Designing a nanobody against flagellar protein FliS

The target is FliS from Alphaproteobacteria, or possibly one domain of it. FliS proteins are chaperones for flagellin, the building block of the bacterial flagellum.

Target sequence: MTATASTVRATGLYRRLQNESRAAAADPVELVTMLYDELETAVGVLEAMVRQGQRISATEPAHRARAILIGLDVNLDHDKGGDVAAALSRVYRSMRRKLDDAVAANSADALAELLEGIQTISAAWRQLR

Starting nanobody: QVQLVETGGGSVQAGDSLTLSCAASERLDSDYDVGWYRQVPGKEREPVAALRISDGRTNYADSVEGRFTISRDNAKNTMYLRMSSLKPEDTAVYYCAATLTVLYLRVAQYWGQGTQVTVSS

The site is mostly helical. It combines a hydrophobic surface (the target's P28, V29, L31, V32, L72 and W125) with a polar stretch from N75 to K80, and Q18 and R22 on another helix. The nanobody meets it mainly through its CDR3 loop. Numbering runs sequentially along each chain and follows no antibody scheme. All structures and binding changes here come from a structure prediction model, not from measurement.

1. Q: Should T101V be considered a downgrade from the starting design? A: No, it is predicted to be a lateral move. This CDR3 threonine hydrogen-bonds to the target's D77 and rests against D77 and K80. Valine, similar in shape, keeps the packing but has no hydroxyl for the bond. The binder's D33 also loses its salt bridge to K80, while its S30 gains a backbone hydrogen bond there. Threonine stays, though its hydroxyl seems dispensable.

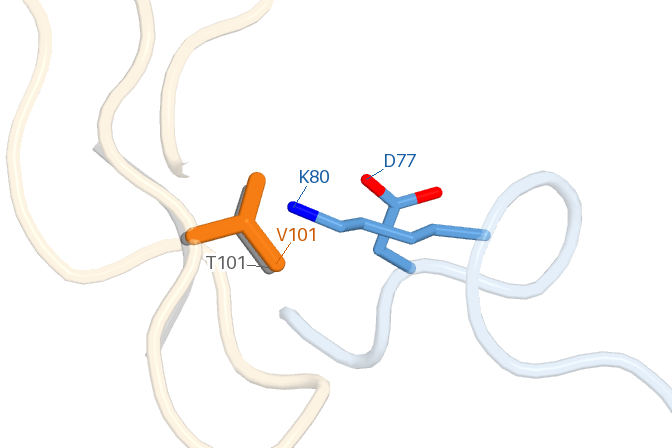
T101V beside the target's D77 and K80, with the old side chain gray, the new one orange and target residues blue. In every panel, a dashed line is a polar contact in that particular model; some don't hold up in repeat predictions, and the text doesn't count them.

2. Q: True or false: R106D changes binding very little. A: False; predicted binding deteriorates. In CDR3, arginine's side chain hydrogen-bonds to the backbone of the target's V74 and L76, while main-chain bonds tie the position to Q18 and N75. With aspartate, the model cannot place the nanobody reliably. A short acid is probably ill suited to the neighbourhood of backbone carbonyls and the target's D77.

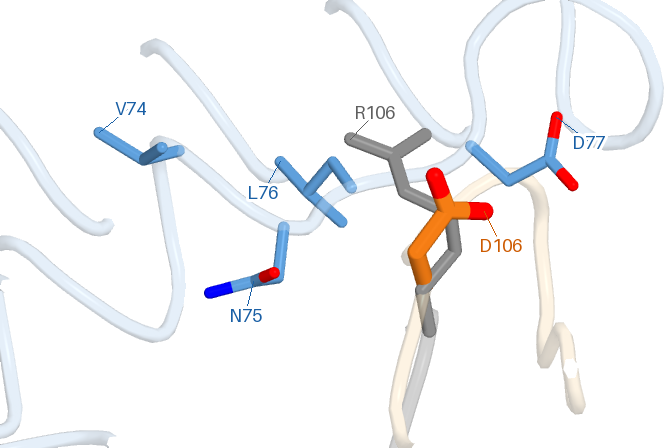
R106D laid onto the earlier pose, with the target's V74, N75, L76 and D77.

3. Q: What's the verdict on Y110P? A: Very favourable: predicted binding improves greatly. Tyrosine and proline both lie against the target's R22 from the end of CDR3. The differences appear elsewhere: the binder's Q1 now hydrogen-bonds to R22, and its R52 trades contact with the target's K80 for a salt bridge to D79. Proline's rigid ring may steady the loop. This mutant becomes the best design so far.

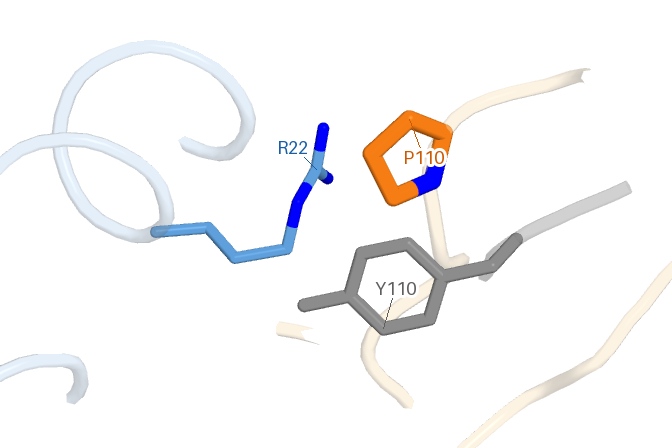
Y110P next to the target's R22.

4. Q: What is the net effect of R106H? A: A large predicted loss in binding. Arginine's hydrogen bonds along the target's V74 to L76 give way to an uncertain placement of the whole nanobody. Histidine can donate hydrogen bonds, but it is shorter and mostly neutral, so it may lack both the reach and the charge.

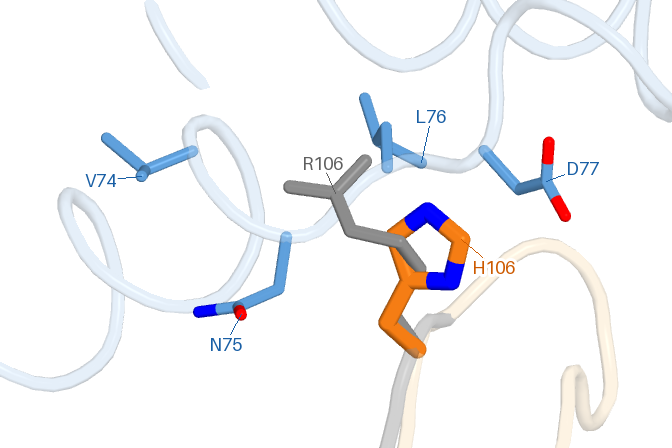
R106H with the target's V74, N75, L76 and D77.

5. Q: Is Y104H+R106I a downgrade from the best design so far? A: Yes, a steep one in the prediction. The binder's Y104, in CDR3, pairs its backbone with the target's D77 and covers G81, V84, L88 and W125. Histidine is more polar, isoleucine removes the charge at 106, and no dependable complex emerges. Either replacement could be responsible.

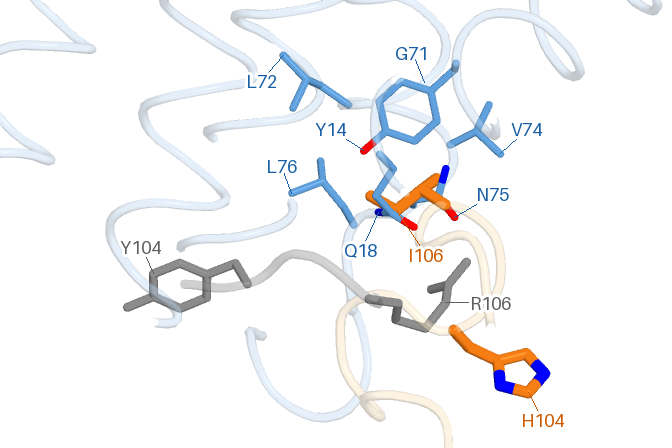
Y104H+R106I laid onto the earlier pose, with target residues including Q18, L72, V74, N75 and L76.

6. Q: True or false: R106L makes little difference. A: False; predicted binding deteriorates sharply. Leucine could in principle mimic arginine's packing against the target's N75 and D77, but it offers no charge or side-chain hydrogen bonds. The model finds no convincing fit, suggesting that hydrophobic bulk is not enough here.

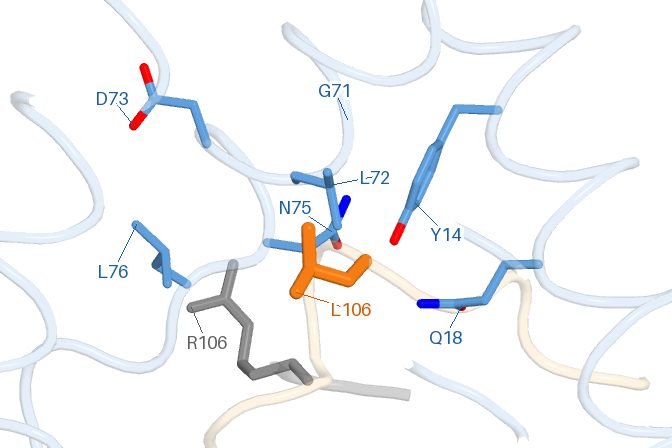
R106L laid onto the earlier pose, with target residues including Y14, Q18, N75 and L76.

7. Q: What's the verdict on A108G? A: Strongly unfavourable, with much weaker predicted binding. This CDR3 alanine makes a backbone hydrogen bond to the target's R22. Glycine could make the same bond, so the contacts don't explain why the docking becomes unreliable. Its extra flexibility may loosen the loop.

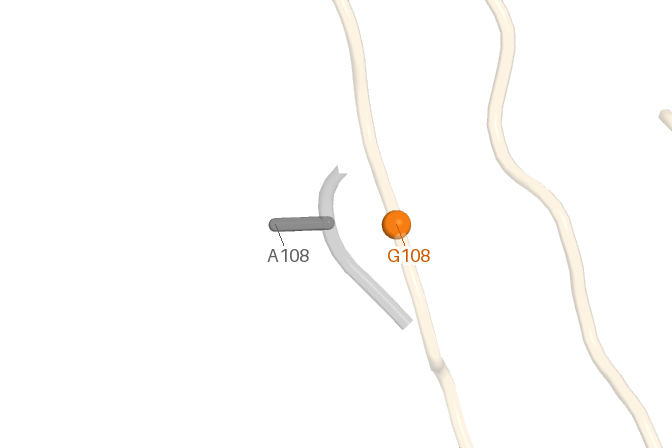
A108G, with no target residue near enough to be drawn.

8. Q: What is the net effect of R106K? A: Essentially no predicted change. Lysine keeps the main-chain bonds with the target's Q18 and N75 and the packing against N75 and D77, but drops the bonds to V74 and L76. Given the other replacements here, a long, positively charged side chain seems to matter more than those particular bonds. Arginine is retained.

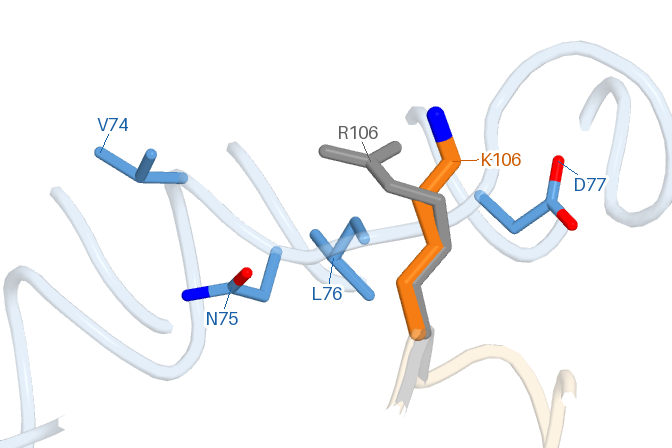
R106K with the target's V74, N75, L76 and D77.

9. Q: Should D31I count as a downgrade? A: No, it is a predicted upgrade. By now this CDR1 aspartate only grazes the target's K80, and isoleucine finds no lasting partner. Instead the nanobody resettles: its Y32 meets the target's D77, its Y37 hydrogen-bonds to T7, and its D33 gives up a salt bridge to K80. The benefit appears indirect, and the replacement is carried forward.

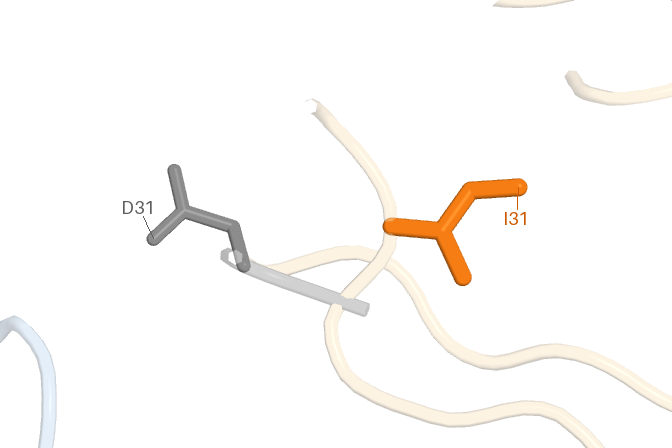
D31I with the old binder laid onto the new pose and no target residue near enough to be drawn.

10. Q: True or false: Q109L+P110Y leaves binding about the same. A: False; the model expects it to be far weaker. The binder's Q109 brushes the target's R22 and its P110 sits against it, whereas the mutant has no trustworthy bound arrangement. Losing proline's rigidity is a plausible cause, but this pair cannot separate that from the effect of leucine.

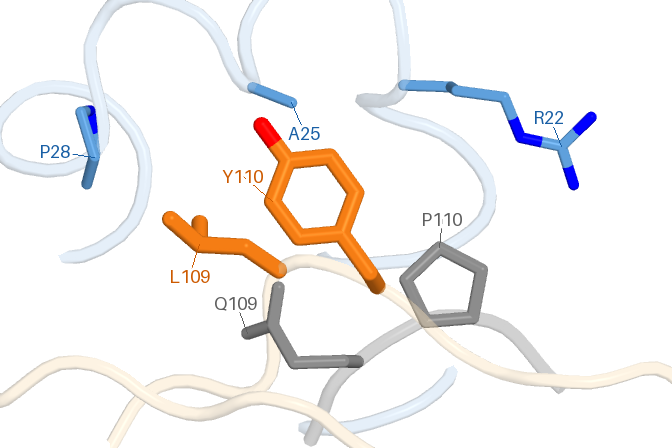
Q109L+P110Y near the target's R22, A25 and P28.

11. Q: What's the verdict on D33S? A: Neutral. Predicted binding is about unchanged. In the current pose, this CDR1 aspartate hydrogen-bonds to the backbone of the target's S6, while the shorter serine holds no regular contact. The nanobody moves, losing its contacts with the target's T7 and gaining a hydrogen bond from its own S54 to D79. These may offset each other, and aspartate stays.

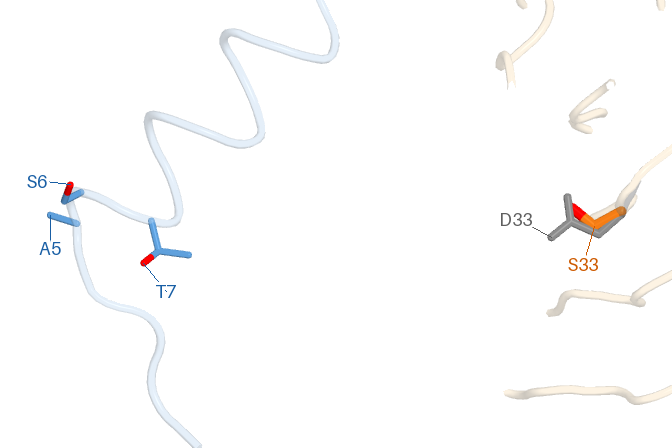
D33S near the target's A5, S6 and T7.

12. Q: What is the net effect of N59L+L103F? A: A large loss in predicted binding. In CDR2, N59 skims the target's T2 to T4, and leucine has no consistent contact. In CDR3, L103 nestles among the target's P28, V29, V32 and W125; phenylalanine keeps all but P28. The nanobody shifts, picking up some contacts but losing those between its Q1 and the target's R22. The ring may be too bulky, though neither replacement is tested alone.

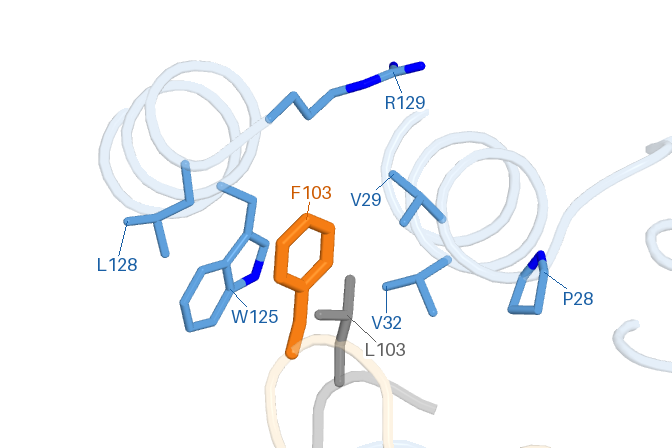
L103F with target residues including P28, V29, V32 and W125.

13. Q: Is Y104R a downgrade from the best design so far? A: Yes, a major predicted downgrade. Tyrosine covers the target's G81, V84, L88 and W125, and with arginine the model cannot settle on a binding mode. A charged group is probably costly against such a nonpolar patch.

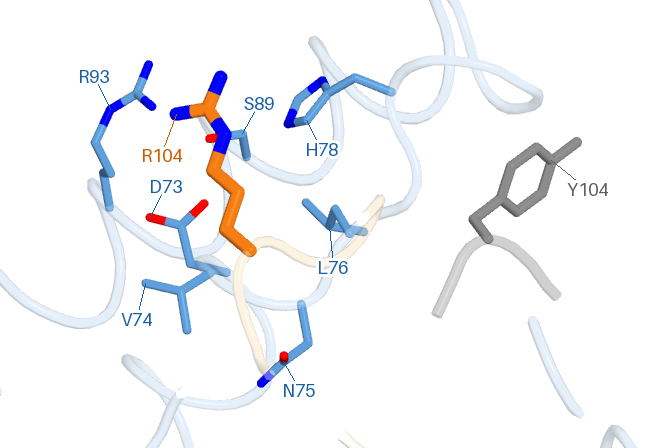
Y104R laid onto the earlier pose, with target residues including D73, L76, H78, S89 and R93.

14. Q: True or false: V102A+L105F hardly affects binding. A: False; predicted binding falls steeply. In CDR3, V102 touches the target's P28 and L31, and L105 fits against L72 and N75. The mutant cannot be positioned with confidence. Alanine may leave a gap, phenylalanine may crowd its neighbours, or both.

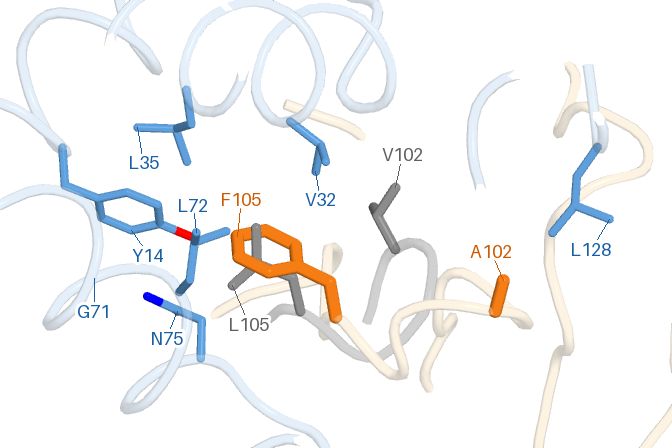
V102A+L105F with target residues including V32, L35, L72 and N75.

15. Q: What's the verdict on S30D+Y104L? A: Favourable: modelled binding improves. In CDR1, serine's glancing contact with the target's K80 becomes an aspartate salt bridge. Leucine at 104 keeps the backbone bond with the target's D77 and stays nonpolar against V84, though it no longer reaches G81, L88 or W125. The binder's S54 gains a hydrogen bond to the target's D79, while its Y37 loses the one to T7. Credit cannot be divided between the replacements, and both are kept.

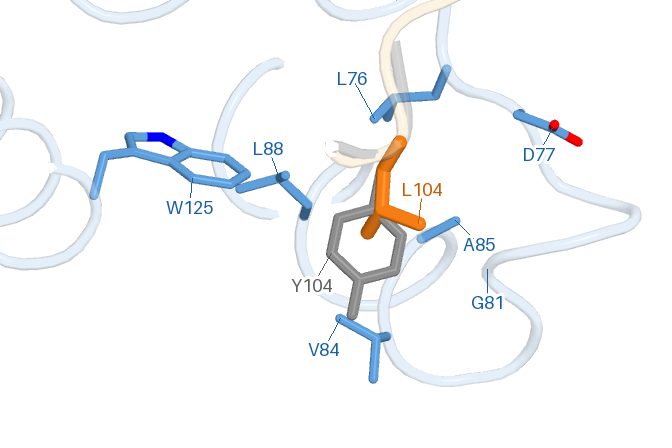
Y104L with target residues including D77, V84, L88 and W125.

16. Q: What is the net effect of R106D on this updated design? A: A large predicted loss. Arginine still bonds to the target's V74 to L76 backbone and lies against D77, and aspartate again leaves the complex poorly defined. The improvements elsewhere do not appear to relieve the need for a long, positive side chain.

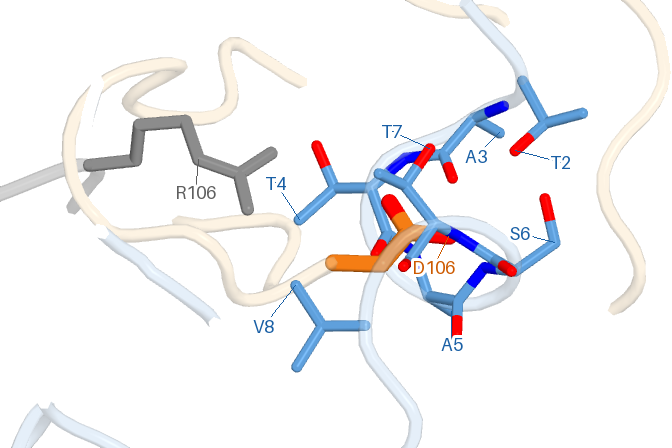
R106D laid onto the earlier pose, with the target's T2 to V8.

17. Q: Should P110Y alone be considered a downgrade? A: Yes, a severe one by prediction. Proline rests against the target's R22, and restoring tyrosine leaves no reliable placement. Since tyrosine also touches R22 in the starting design, proline's advantage probably lies in how it shapes the loop.

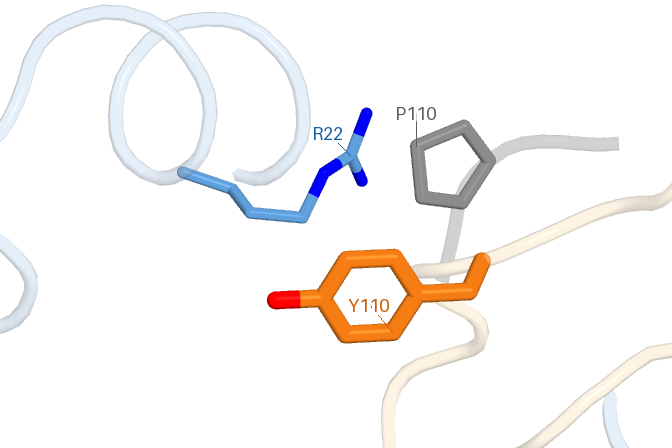
P110Y laid onto the earlier pose, beside the target's R22.

The best design overall is S30D+D31I+Y104L+Y110P. It has a confidently modelled interface and is predicted to bind far better than the starting nanobody.

Final sequence: QVQLVETGGGSVQAGDSLTLSCAASERLDDIYDVGWYRQVPGKEREPVAALRISDGRTNYADSVEGRFTISRDNAKNTMYLRMSSLKPEDTAVYYCAATLTVLLLRVAQPWGQGTQVTVSS

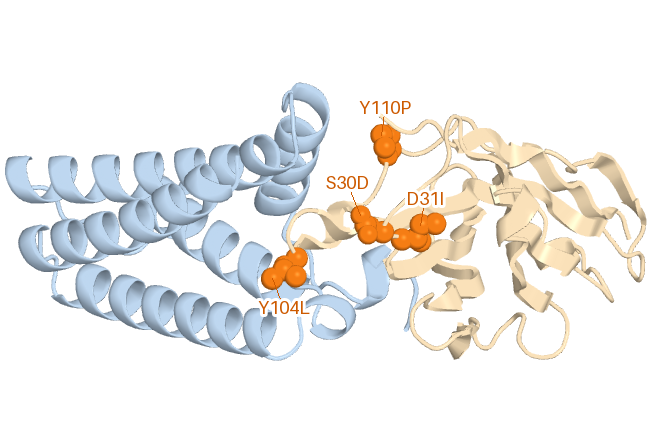
The final complex, with the target pale blue, the binder pale orange and the side chains that differ from the start as orange spheres.

So what does FliS want from a binder? The predictions favor an interface carried by CDR3, with medium-sized aliphatic side chains at binder positions 102 to 105 and 107, facing the target's P28, V29, L31, V32, L72, V84 and W125. Position 104 accommodates tyrosine or leucine. Position 106 needs a long, positive side chain, arginine or lysine, beside the target's N75 to D77. Near the target's R22, alanine at 108 and proline at 110 are preferred, probably for the loop shape they hold.

At the rim, the favored design pairs its D30 with the target's K80, and its R52 and S54 with D79. Isoleucine at 31 seems to help indirectly, while 33 tolerates serine and 101 tolerates valine. The predictions argue against aspartate, histidine or leucine at 106, arginine at 104, glycine at 108 and tyrosine at 110. Phenylalanine at 103 or 105 and alanine at 102 also deserve caution, though each appears only alongside another replacement.